Nanobody variants against a Pseudomonas PAAR domain-containing protein

The target is a PAAR domain-containing protein from Pseudomonas: MEQAAPRLYTNEVSPEFLQTLDKSHFTEQRLADFHEDALAIVNQRQAYIKAHPPVAIYRVAAEGSQTRNGGVIQQATTAREFKLDNGQQVRAAQKGDYAVYADGSKAQIVTGAGEGNSHVALVGSRLSNGDEIINTPQGGCVFIAREGVLLAEDFLPAIERVEKHQ

The starting binder is a nanobody: QVQLVESGGGLVQPGGSLRLSCAASGFFFSQEDMIWVRQAPGKGPEWIAYIPPGGGTTRDDSTKGRFTISRDNAKNTLYLQMTSLKPEDTALYYCARLNFSTLELDYRGPGTQVTVSS

Folding the sequences together gives this model.
């Protein structure tokens, strides 16, 4: 084995973490040095994030992501790659890619971030066998859900309850 | 791969209107800061209209209300509605993604030409 196993990330984050997602990289002094149009842009963005604070994240699933019932995304088909902390490169997964189980069986990813986001797979994506992606080896690429901002109808569409009431 | 492709430009008389579109793919469009930029021959780029993530419609006051930026996150599309066009609005118009960490444009489209002839 040439590299240590990568860390695995979930969508579970603290309220403190959510607050960091909108943190400015510029001080007020540095912002005052920018062109007048840049200040207006910063003000508009600050108004947006104040009106719509983060409430959750969904991390992009990738090669190495695990499912609840023991599947692993072994080969993904997007062009998007991540370099992990251990030096390994992995591809982001998408709808249509497979989880592979210890017995050699496969299940297909059937939900993700929706058509407008190229159907990229997320932690929380469902599989054709009812399984679910539960983690990912990359932590930095996330979709941010915000208060008062509607998600697309096909963004992780409603999951049937595990128990049917019929 | 990130792609931005503009359309809707063309030849228009002074006082006319055009609606520019920018089709986006390869990134989480609904989460990104987007901007329309124009560049006339021999001039530097001019930032025309900005819209934060999450979309809606935003009127841009830099053109005295003549241009309105909007986005449709379900269709991955950015719009610029231009009205009361003047000859000085003649330029190549392109959409770009704003890297808010640096306030620099990290991706842009090839642009669509708008020509306002008297």
């Amino acid at each position: 084995m040439e590299q240590a196993a990568p860390r695995l990330y979930t969508n579970e984050v603290s309220p403190e973490f959510l607050q960091t997602l909108d943190k400015s990289h510029f001080t007020e002094q540095r912002l005052a040095d920018f062109h007048e149009d840049a200040l207006a842009i910063v003000n508009q963005r600050q108004a947006y994030i104040k009106a719509h604070p983060p409430v959750a994240i969904y991390r992009v699933a990738a090669e190495g992501s695990q499912t609840r019932n023991g599947g692993v995304i072994q080969q993904a088909t997007t062009a998007r790659e991540f370099k992990l902390d251990n030096g390994q490169q992995v591809r982001a997964a998408q709808k249509g890619d497979y989880a592979v189980y210890a017995d050699g069986s496969k299940a297909q990813i059937v939900t993700g971030a929706g058509e407008g986001n190229s159907h990229v797979a997320l932690v929380g994506s469902r599989l054709s066998n009812g399984d679910e992606i539960i983690n990912t080896p990359q932590g930095g690429c996330v979709f941010i859900a915000r208060e008062g901002v509607l998600l697309a109808e096909d963004f992780l569409p409603a999951i049937e309850r595990v128990e049917k009431h019929q | 791969q990130v792609q931005l492709v503009e359309s809707g430009g063309g030849l228009v008389q002074p006082g006319g209107s055009l609606r520019l579109s920018c089709a986006a793919s390869g990134f989480f469009f609904s989460q990104e800061d987007m901007i329309w930029v124009r560049q006339a021959p021999g001039k530097g780029p001019e930032w025309i209209a900005y819209i934060p993530p999450g979309g809606g419609t935003t009127r841009d006051d830099s053109t005295k209300g003549r241009f309105t930026i909007s986005r449709d996150n379900a269709k991955n599309t950015l719009y610029l509605q231009m009205t009361s066009l003047k000859p000085e609005d003649t330029a190549l118009y392109y959409c770009a993604r704003l890297n808010f960490s640096t306030l620099e444009l990290d991706y842009r489209g090839p642009g669509t030409q708008v020509t306002v002839s008297s």

All structures and outcomes here are computed predictions, untested by experiment.

What happens when the binder takes the edits p.Phe29Met and p.Tyr50Arg?

Prediction: The variant greatly underperforms the parent sequence in silico, and no reliable complex is modelled. In the parent sequence, CDR2 residue Tyr50 lies against target Ile41, Gln44 and Arg45, while Phe29 in CDR1 only grazes target Asn117. Replacing an aromatic ring with a positive charge beside Arg45 is a plausible cause, though the edits are not separated. Neither is kept.

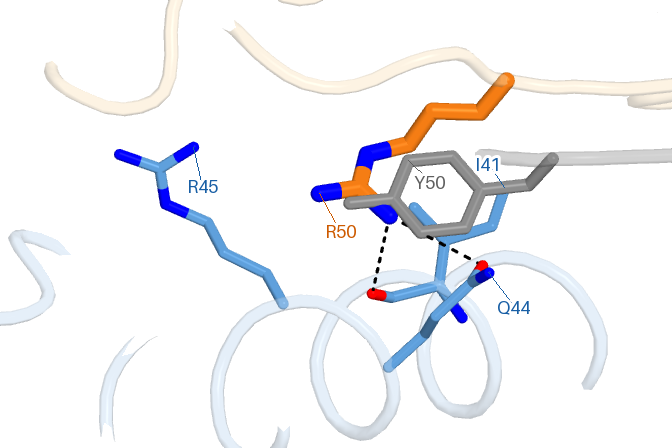
The binder edit p.Tyr50Arg, with the old side chain gray, the new one orange, and target Ile41, Gln44 and Arg45 blue. Only one of the repeated predictions is pictured each time, with dashes for its possible hydrogen bonds; the text follows the consensus of the predictions, so the two can differ.

How does the binder fare with p.Gly54Lys and p.Leu103Thr?

Prediction: It underperforms in silico, its placement becomes uncertain, and both edits are dropped. Leu103 in CDR3 sits against a hydrophobic patch of target Phe26, Phe34 and Val42, which the smaller, more polar threonine probably covers poorly. Lysine may also matter, adding bulk and charge where Gly54 in CDR2 brushes target Tyr48 and Val149.

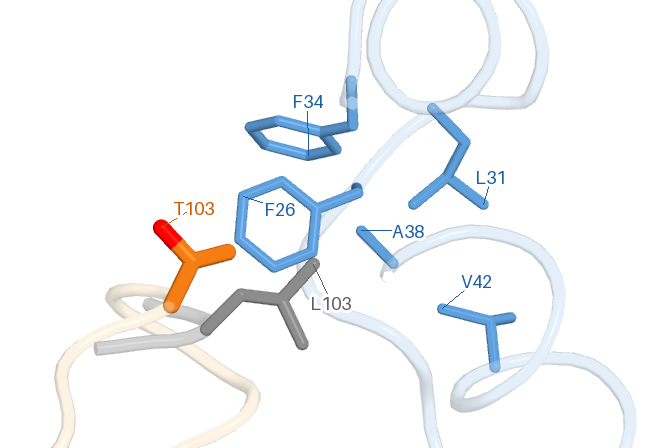
The p.Leu103Thr edit, laid onto the earlier design's pose, with target Phe26, Phe34 and Val42.

What comes of pairing p.Gln31Leu with p.Leu103Phe?

Prediction: The variant roughly matches the parent sequence in silico and is not adopted. In CDR1, Leu31 keeps glutamine's contact with target Phe143 but cannot make its hydrogen bond to the backbone of target Ile144. Binder Phe103 retains target Phe34 and Val42, gives up Phe26 and reaches Ala38 and Ile41, while binder Phe100 also gains Ile41. The gains and losses may cancel.

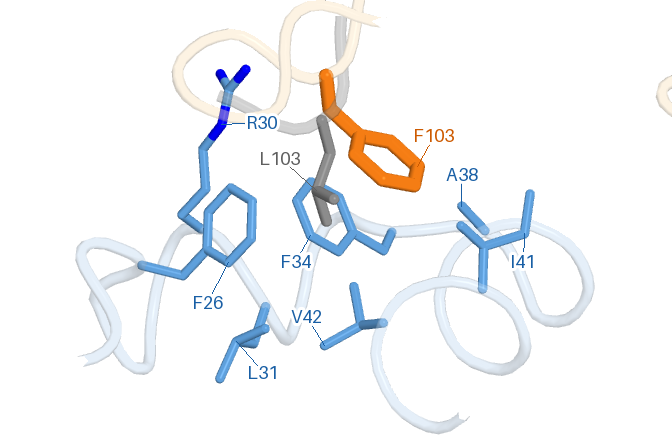
The p.Leu103Phe edit among target Phe26, Phe34, Ala38, Ile41 and Val42.

What is the effect of p.Gln31Lys with p.Pro53Leu?

Prediction: This pair underperforms by a wide margin in silico and is discarded, with no trustworthy pose to inspect. In the parent sequence, the backbone of CDR2 residue Pro53 hydrogen-bonds to target Tyr48. Proline's rigidity may hold the loop in shape for that bond, although placing a charged lysine beside target Phe143 could also contribute.

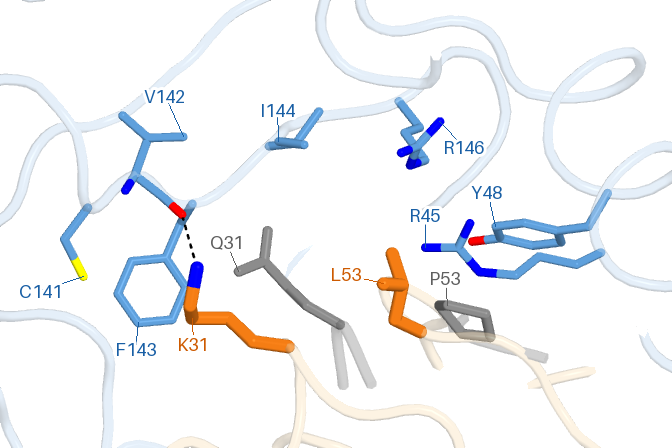
The edits p.Gln31Lys and p.Pro53Leu with target Tyr48, Phe143 and Ile144.

How do p.Ser30Thr and p.Asp33Ile, both in CDR1, affect the design?

Prediction: It underperforms in silico and cannot be placed with confidence, so the parent sequence stays. Binder Asp33 forms a salt bridge with target Arg45, which uncharged isoleucine cannot reproduce. That seems a likelier cause than the added methyl group at binder position 30, where serine only skims target Phe143.

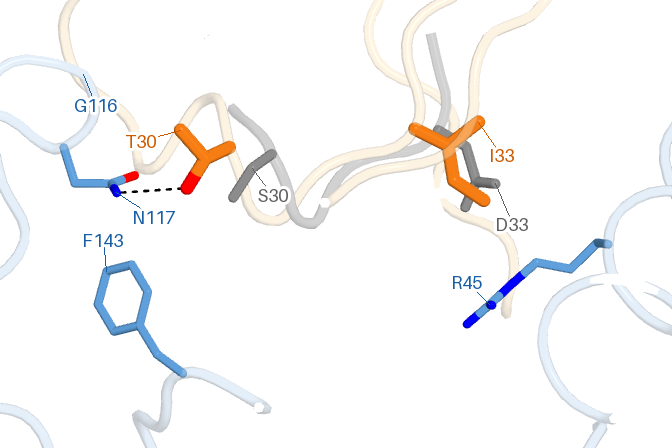
The edits p.Ser30Thr and p.Asp33Ile with target Arg45, Asn117 and Phe143.

What if p.Gln31Asn accompanies p.Leu103Phe?

Prediction: Performance in silico is about level with the parent sequence, which is retained. The binder's shorter Asn31 still meets target Phe143 but lacks the bond to Ile144. Binder Phe103 covers target Phe26, Phe34 and Val42 and adds Ala38 and Ile41, while framework Asn76 loses its packing against target Gly116. The patch appears to accept a larger hydrophobic residue, without a net gain in either pairing.

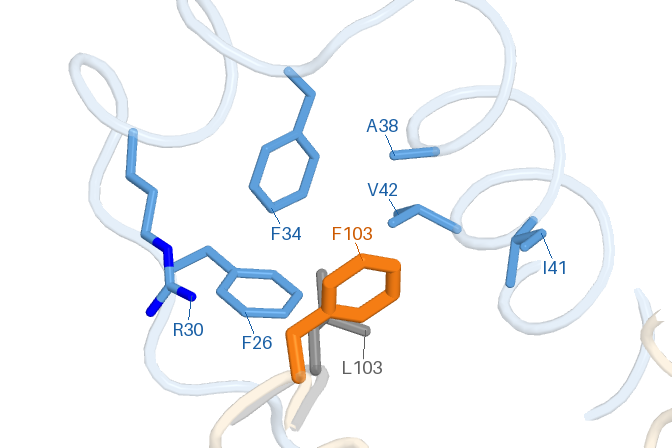
The p.Leu103Phe edit, with the old binder laid onto the new pose, near target Phe26, Phe34, Ala38, Ile41 and Val42.

Where do p.Gln31Val and p.Pro53Ile leave the binder?

Prediction: It underperforms severely in silico, with no dependable pose, and neither edit survives. Valine cannot supply glutamine's hydrogen bond to target Ile144, and isoleucine removes the proline ring beside target Tyr48. Because earlier variants lose the Ile144 bond at little apparent cost, suspicion falls more on the proline edit.

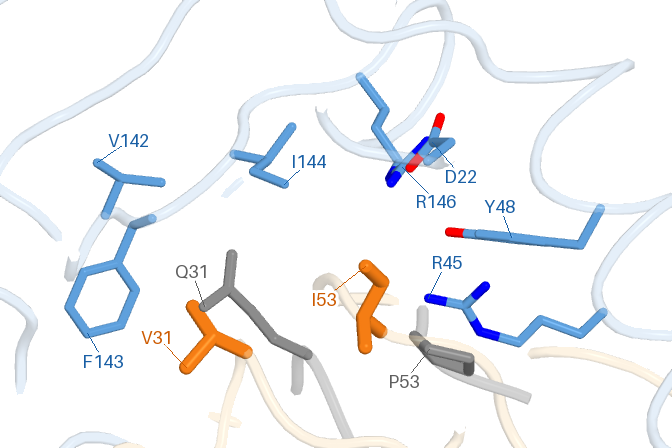
The edits p.Gln31Val and p.Pro53Ile with target Tyr48, Phe143 and Ile144.

What follows from p.Phe27Tyr and p.Phe29Ser in CDR1?

Prediction: The variant underperforms heavily in silico and is set aside, its position on the target unresolved. Contacts do not explain this, since binder Phe27 has no consistent target partner and Phe29 hardly reaches target Asn117. Phe29 may support the loop from within, a job that a small polar serine would do poorly.

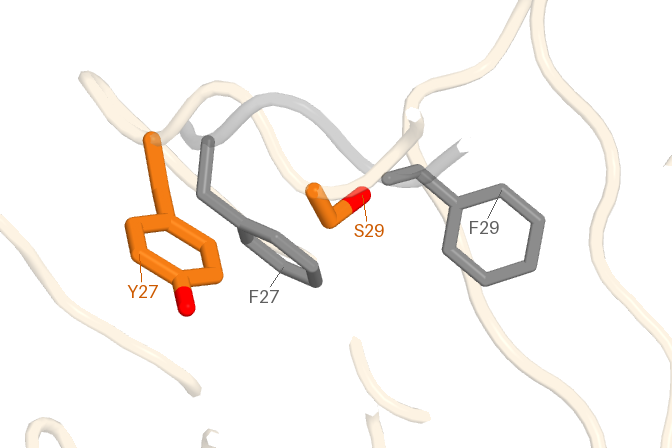
The binder edits p.Phe27Tyr and p.Phe29Ser, with no target residue near enough to draw.

How does the design respond to p.Asp33Ser with p.Leu103Asn?

Prediction: It greatly underperforms in silico, yielding no credible complex, and the edits are dropped. Serine removes the charge that pairs with target Arg45, and asparagine puts a polar amide where leucine meets target Phe26, Phe34 and Val42. Either change could be responsible, and both echo earlier setbacks involving these positions.

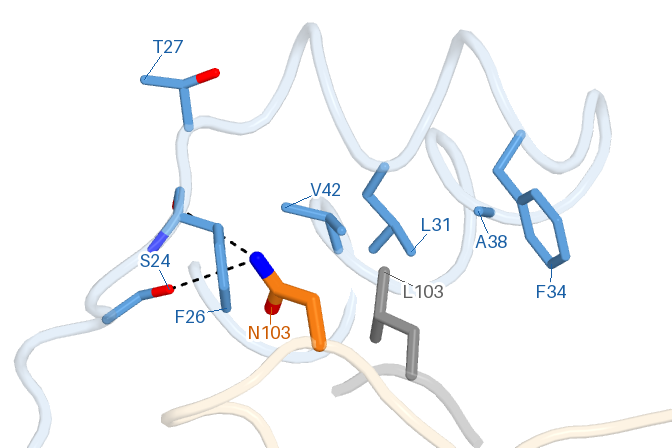
The p.Leu103Asn edit with target Phe26, Phe34 and Val42.

What do the neighboring CDR2 edits p.Pro53Ile and p.Gly54Val do?

Prediction: Together they underperform in silico, leave the pose uncertain and are not kept. Proline restricts the backbone and glycine permits unusual turns, so branched replacements may reshape the loop that hydrogen-bonds to target Tyr48. Every variant lacking binder Pro53 has lost ground, though always with a second edit present.

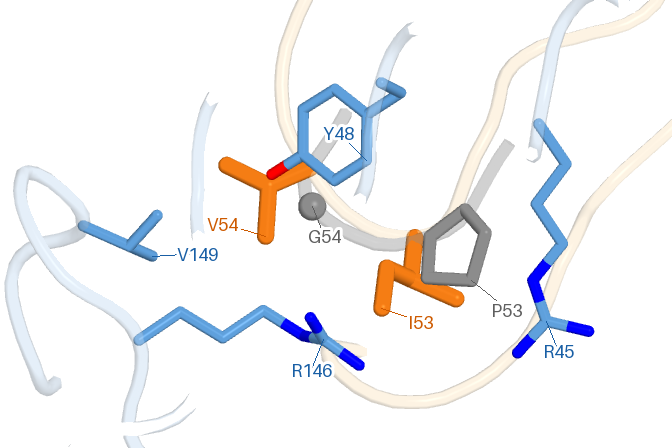
The edits p.Pro53Ile and p.Gly54Val near target Tyr48 and Val149.

What about p.Asp33Met combined with p.Thr58His?

Prediction: The combination underperforms in silico and gives no reliable placement, so the parent sequence stands. Like isoleucine and serine, methionine offers target Arg45 no negative charge. Thr58 in CDR2 makes only glancing contact with target Gln44, so the missing salt bridge is the more obvious suspect, although histidine's bulk cannot be excluded.

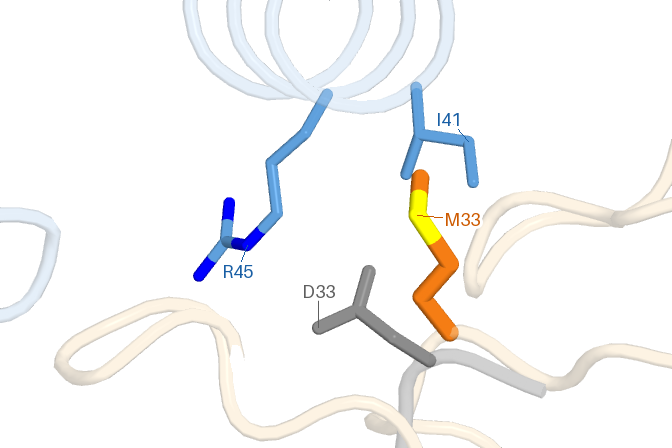
The p.Asp33Met edit beside target Ile41 and Arg45.

How does a variant with p.Gln31Leu and p.Phe100Val compare?

Prediction: It underperforms by a large margin in silico, has no convincing pose and is discarded. Phe100 in CDR3 rests against target Val42 and Arg45, and valine may be too short to span them. The same p.Gln31Leu edit is tolerated alongside p.Leu103Phe, which points toward position 100 without proving it responsible.

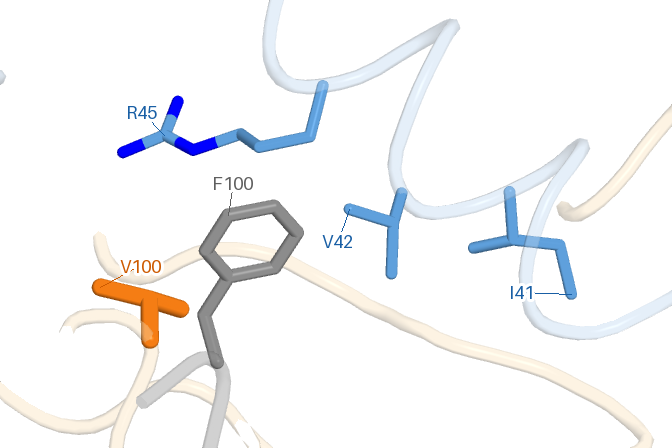
The p.Phe100Val edit with target Ile41, Val42 and Arg45.

What results from p.Gly26Leu and p.Gly54Val?

Prediction: The variant is on a par with the parent sequence in silico and is not carried forward. Position 26 in CDR1 makes no lasting target contact with either residue, and binder Val54 still brushes target Tyr48, though no longer Val149. Binder Ile35 gains contact with target Ile41 as binder Asn76 loses its packing against target Gly116. Tolerance of Val54 here suggests that p.Pro53Ile is the costlier edit in their earlier pairing.

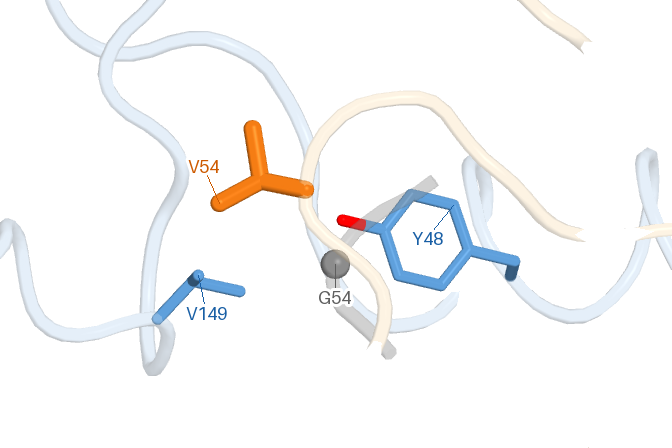
The p.Gly54Val edit near target Tyr48 and Val149.

What happens with p.Phe100Met and p.Thr102Leu in CDR3?

Prediction: The variant greatly outperforms the parent sequence in silico and takes its place. Binder Met100 preserves the contacts with target Val42 and Arg45. Whereas binder Thr102 only grazes target Phe26, Leu102 hydrogen-bonds through its backbone to target Arg30. Elsewhere, binder Ser101 gains a backbone-to-backbone hydrogen bond with target His25, binder Glu104 forms a salt bridge with Arg30, and binder Ile35 meets target Ile41.

The new bonds involve backbone atoms and unedited residues, which suggests that CDR3 as a whole settles better against the target. A long, flexible methionine might allow this, as might replacing a beta-branched threonine, but neither edit can take the credit alone.

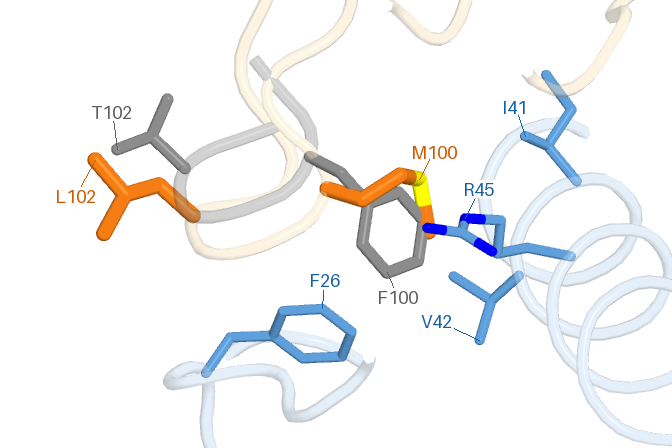
The edits p.Phe100Met and p.Thr102Leu with target Phe26, Ile41, Val42 and Arg45.

How do p.Met100Val and p.Ser101Pro affect this parent sequence?

Prediction: The variant underperforms in silico, so Met100 and Ser101 stay. Binder Val100 still reaches target Arg45 but loses Val42, while binder Pro101 keeps the backbone bond to target His25 and also rests against that residue. The lost contact fits the idea that valine is too short here, though proline could also strain the loop.

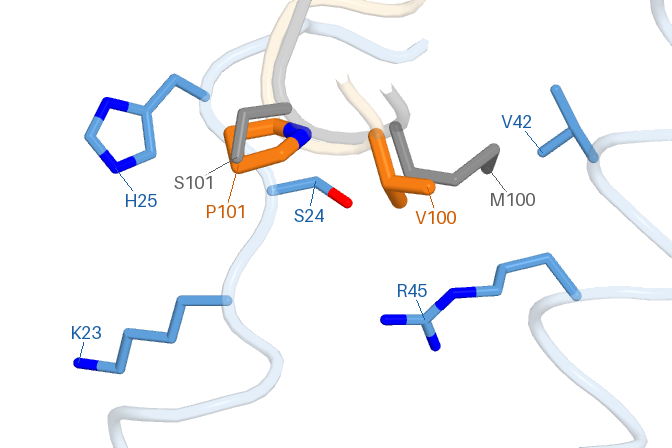
The edits p.Ser101Pro and p.Met100Val with target His25, Val42 and Arg45.

What is the outcome of p.Thr58Asn with p.Ser101Arg?

Prediction: This variant outperforms the parent sequence in silico, and both edits are kept. Binder Arg101 makes the same backbone bond to target His25 as serine, and binder Asn58 gives up threonine's faint contact with target Gln44 without finding a steady partner. The contacts do not explain the improvement or show which edit brings it.

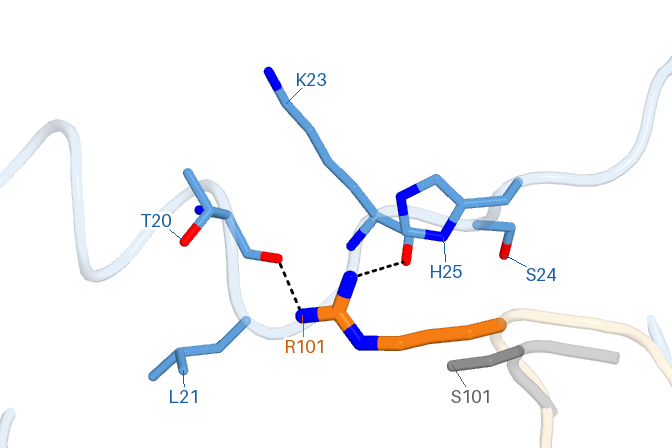
The p.Ser101Arg edit near target Lys23, Ser24 and His25.

The best design overall carries p.Thr58Asn, p.Phe100Met, p.Ser101Arg and p.Thr102Leu. It far outperforms the starting binder in silico, and its interface is predicted with confidence.

Its sequence is: QVQLVESGGGLVQPGGSLRLSCAASGFFFSQEDMIWVRQAPGKGPEWIAYIPPGGGTNRDDSTKGRFTISRDNAKNTLYLQMTSLKPEDTALYYCARLNMRLLELDYRGPGTQVTVSS

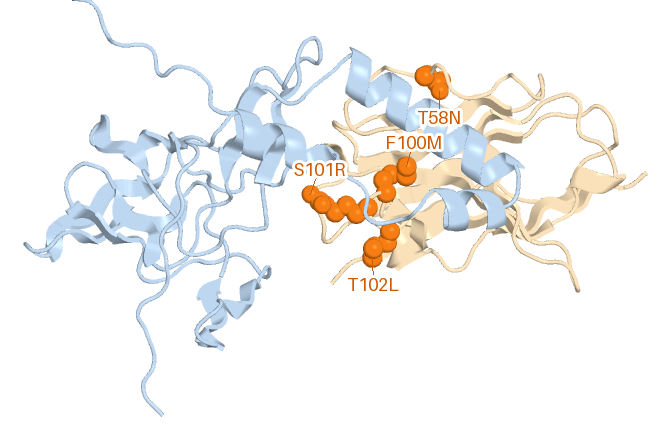
The whole final complex, with the target pale blue, the binder pale orange and side chains that differ from the start as orange spheres.

What does this target want from a binder?

The predictions favor hydrophobic cover for the target's helical surface around Ile41 and Val42. Binder Ile35, Trp47 and Tyr50 gather on Ile41, while Met100 and Leu103 meet Val42. Position 100 appears to need reach, as methionine or phenylalanine provides, and position 103 suits leucine or phenylalanine. At a second patch, binder Phe28 lies against target Arg80, Val120, Cys141 and Phe143, with binder Gln31 also on Phe143.

Around these patches, the predictions favor loops that present their backbones for hydrogen bonding: binder Pro53 to target Tyr48, and binder Met100, Arg101 and Leu102 to target Ser24, His25 and Arg30, respectively. The binder's acidic Glu104 also pairs with Arg30, and its Ser30, Gln31 and Asn76 bond to target Asn117, Ile144 and Gly116 in turn.

Because all edits come in pairs, the cautions are inferences. The predictions favor keeping binder Phe29, Tyr50 and Pro53, and also Asp33, although its salt bridge is not among the final design's contacts. They argue against valine at binder position 100, small polar residues at 103, and a positive charge at 50 beside target Arg45.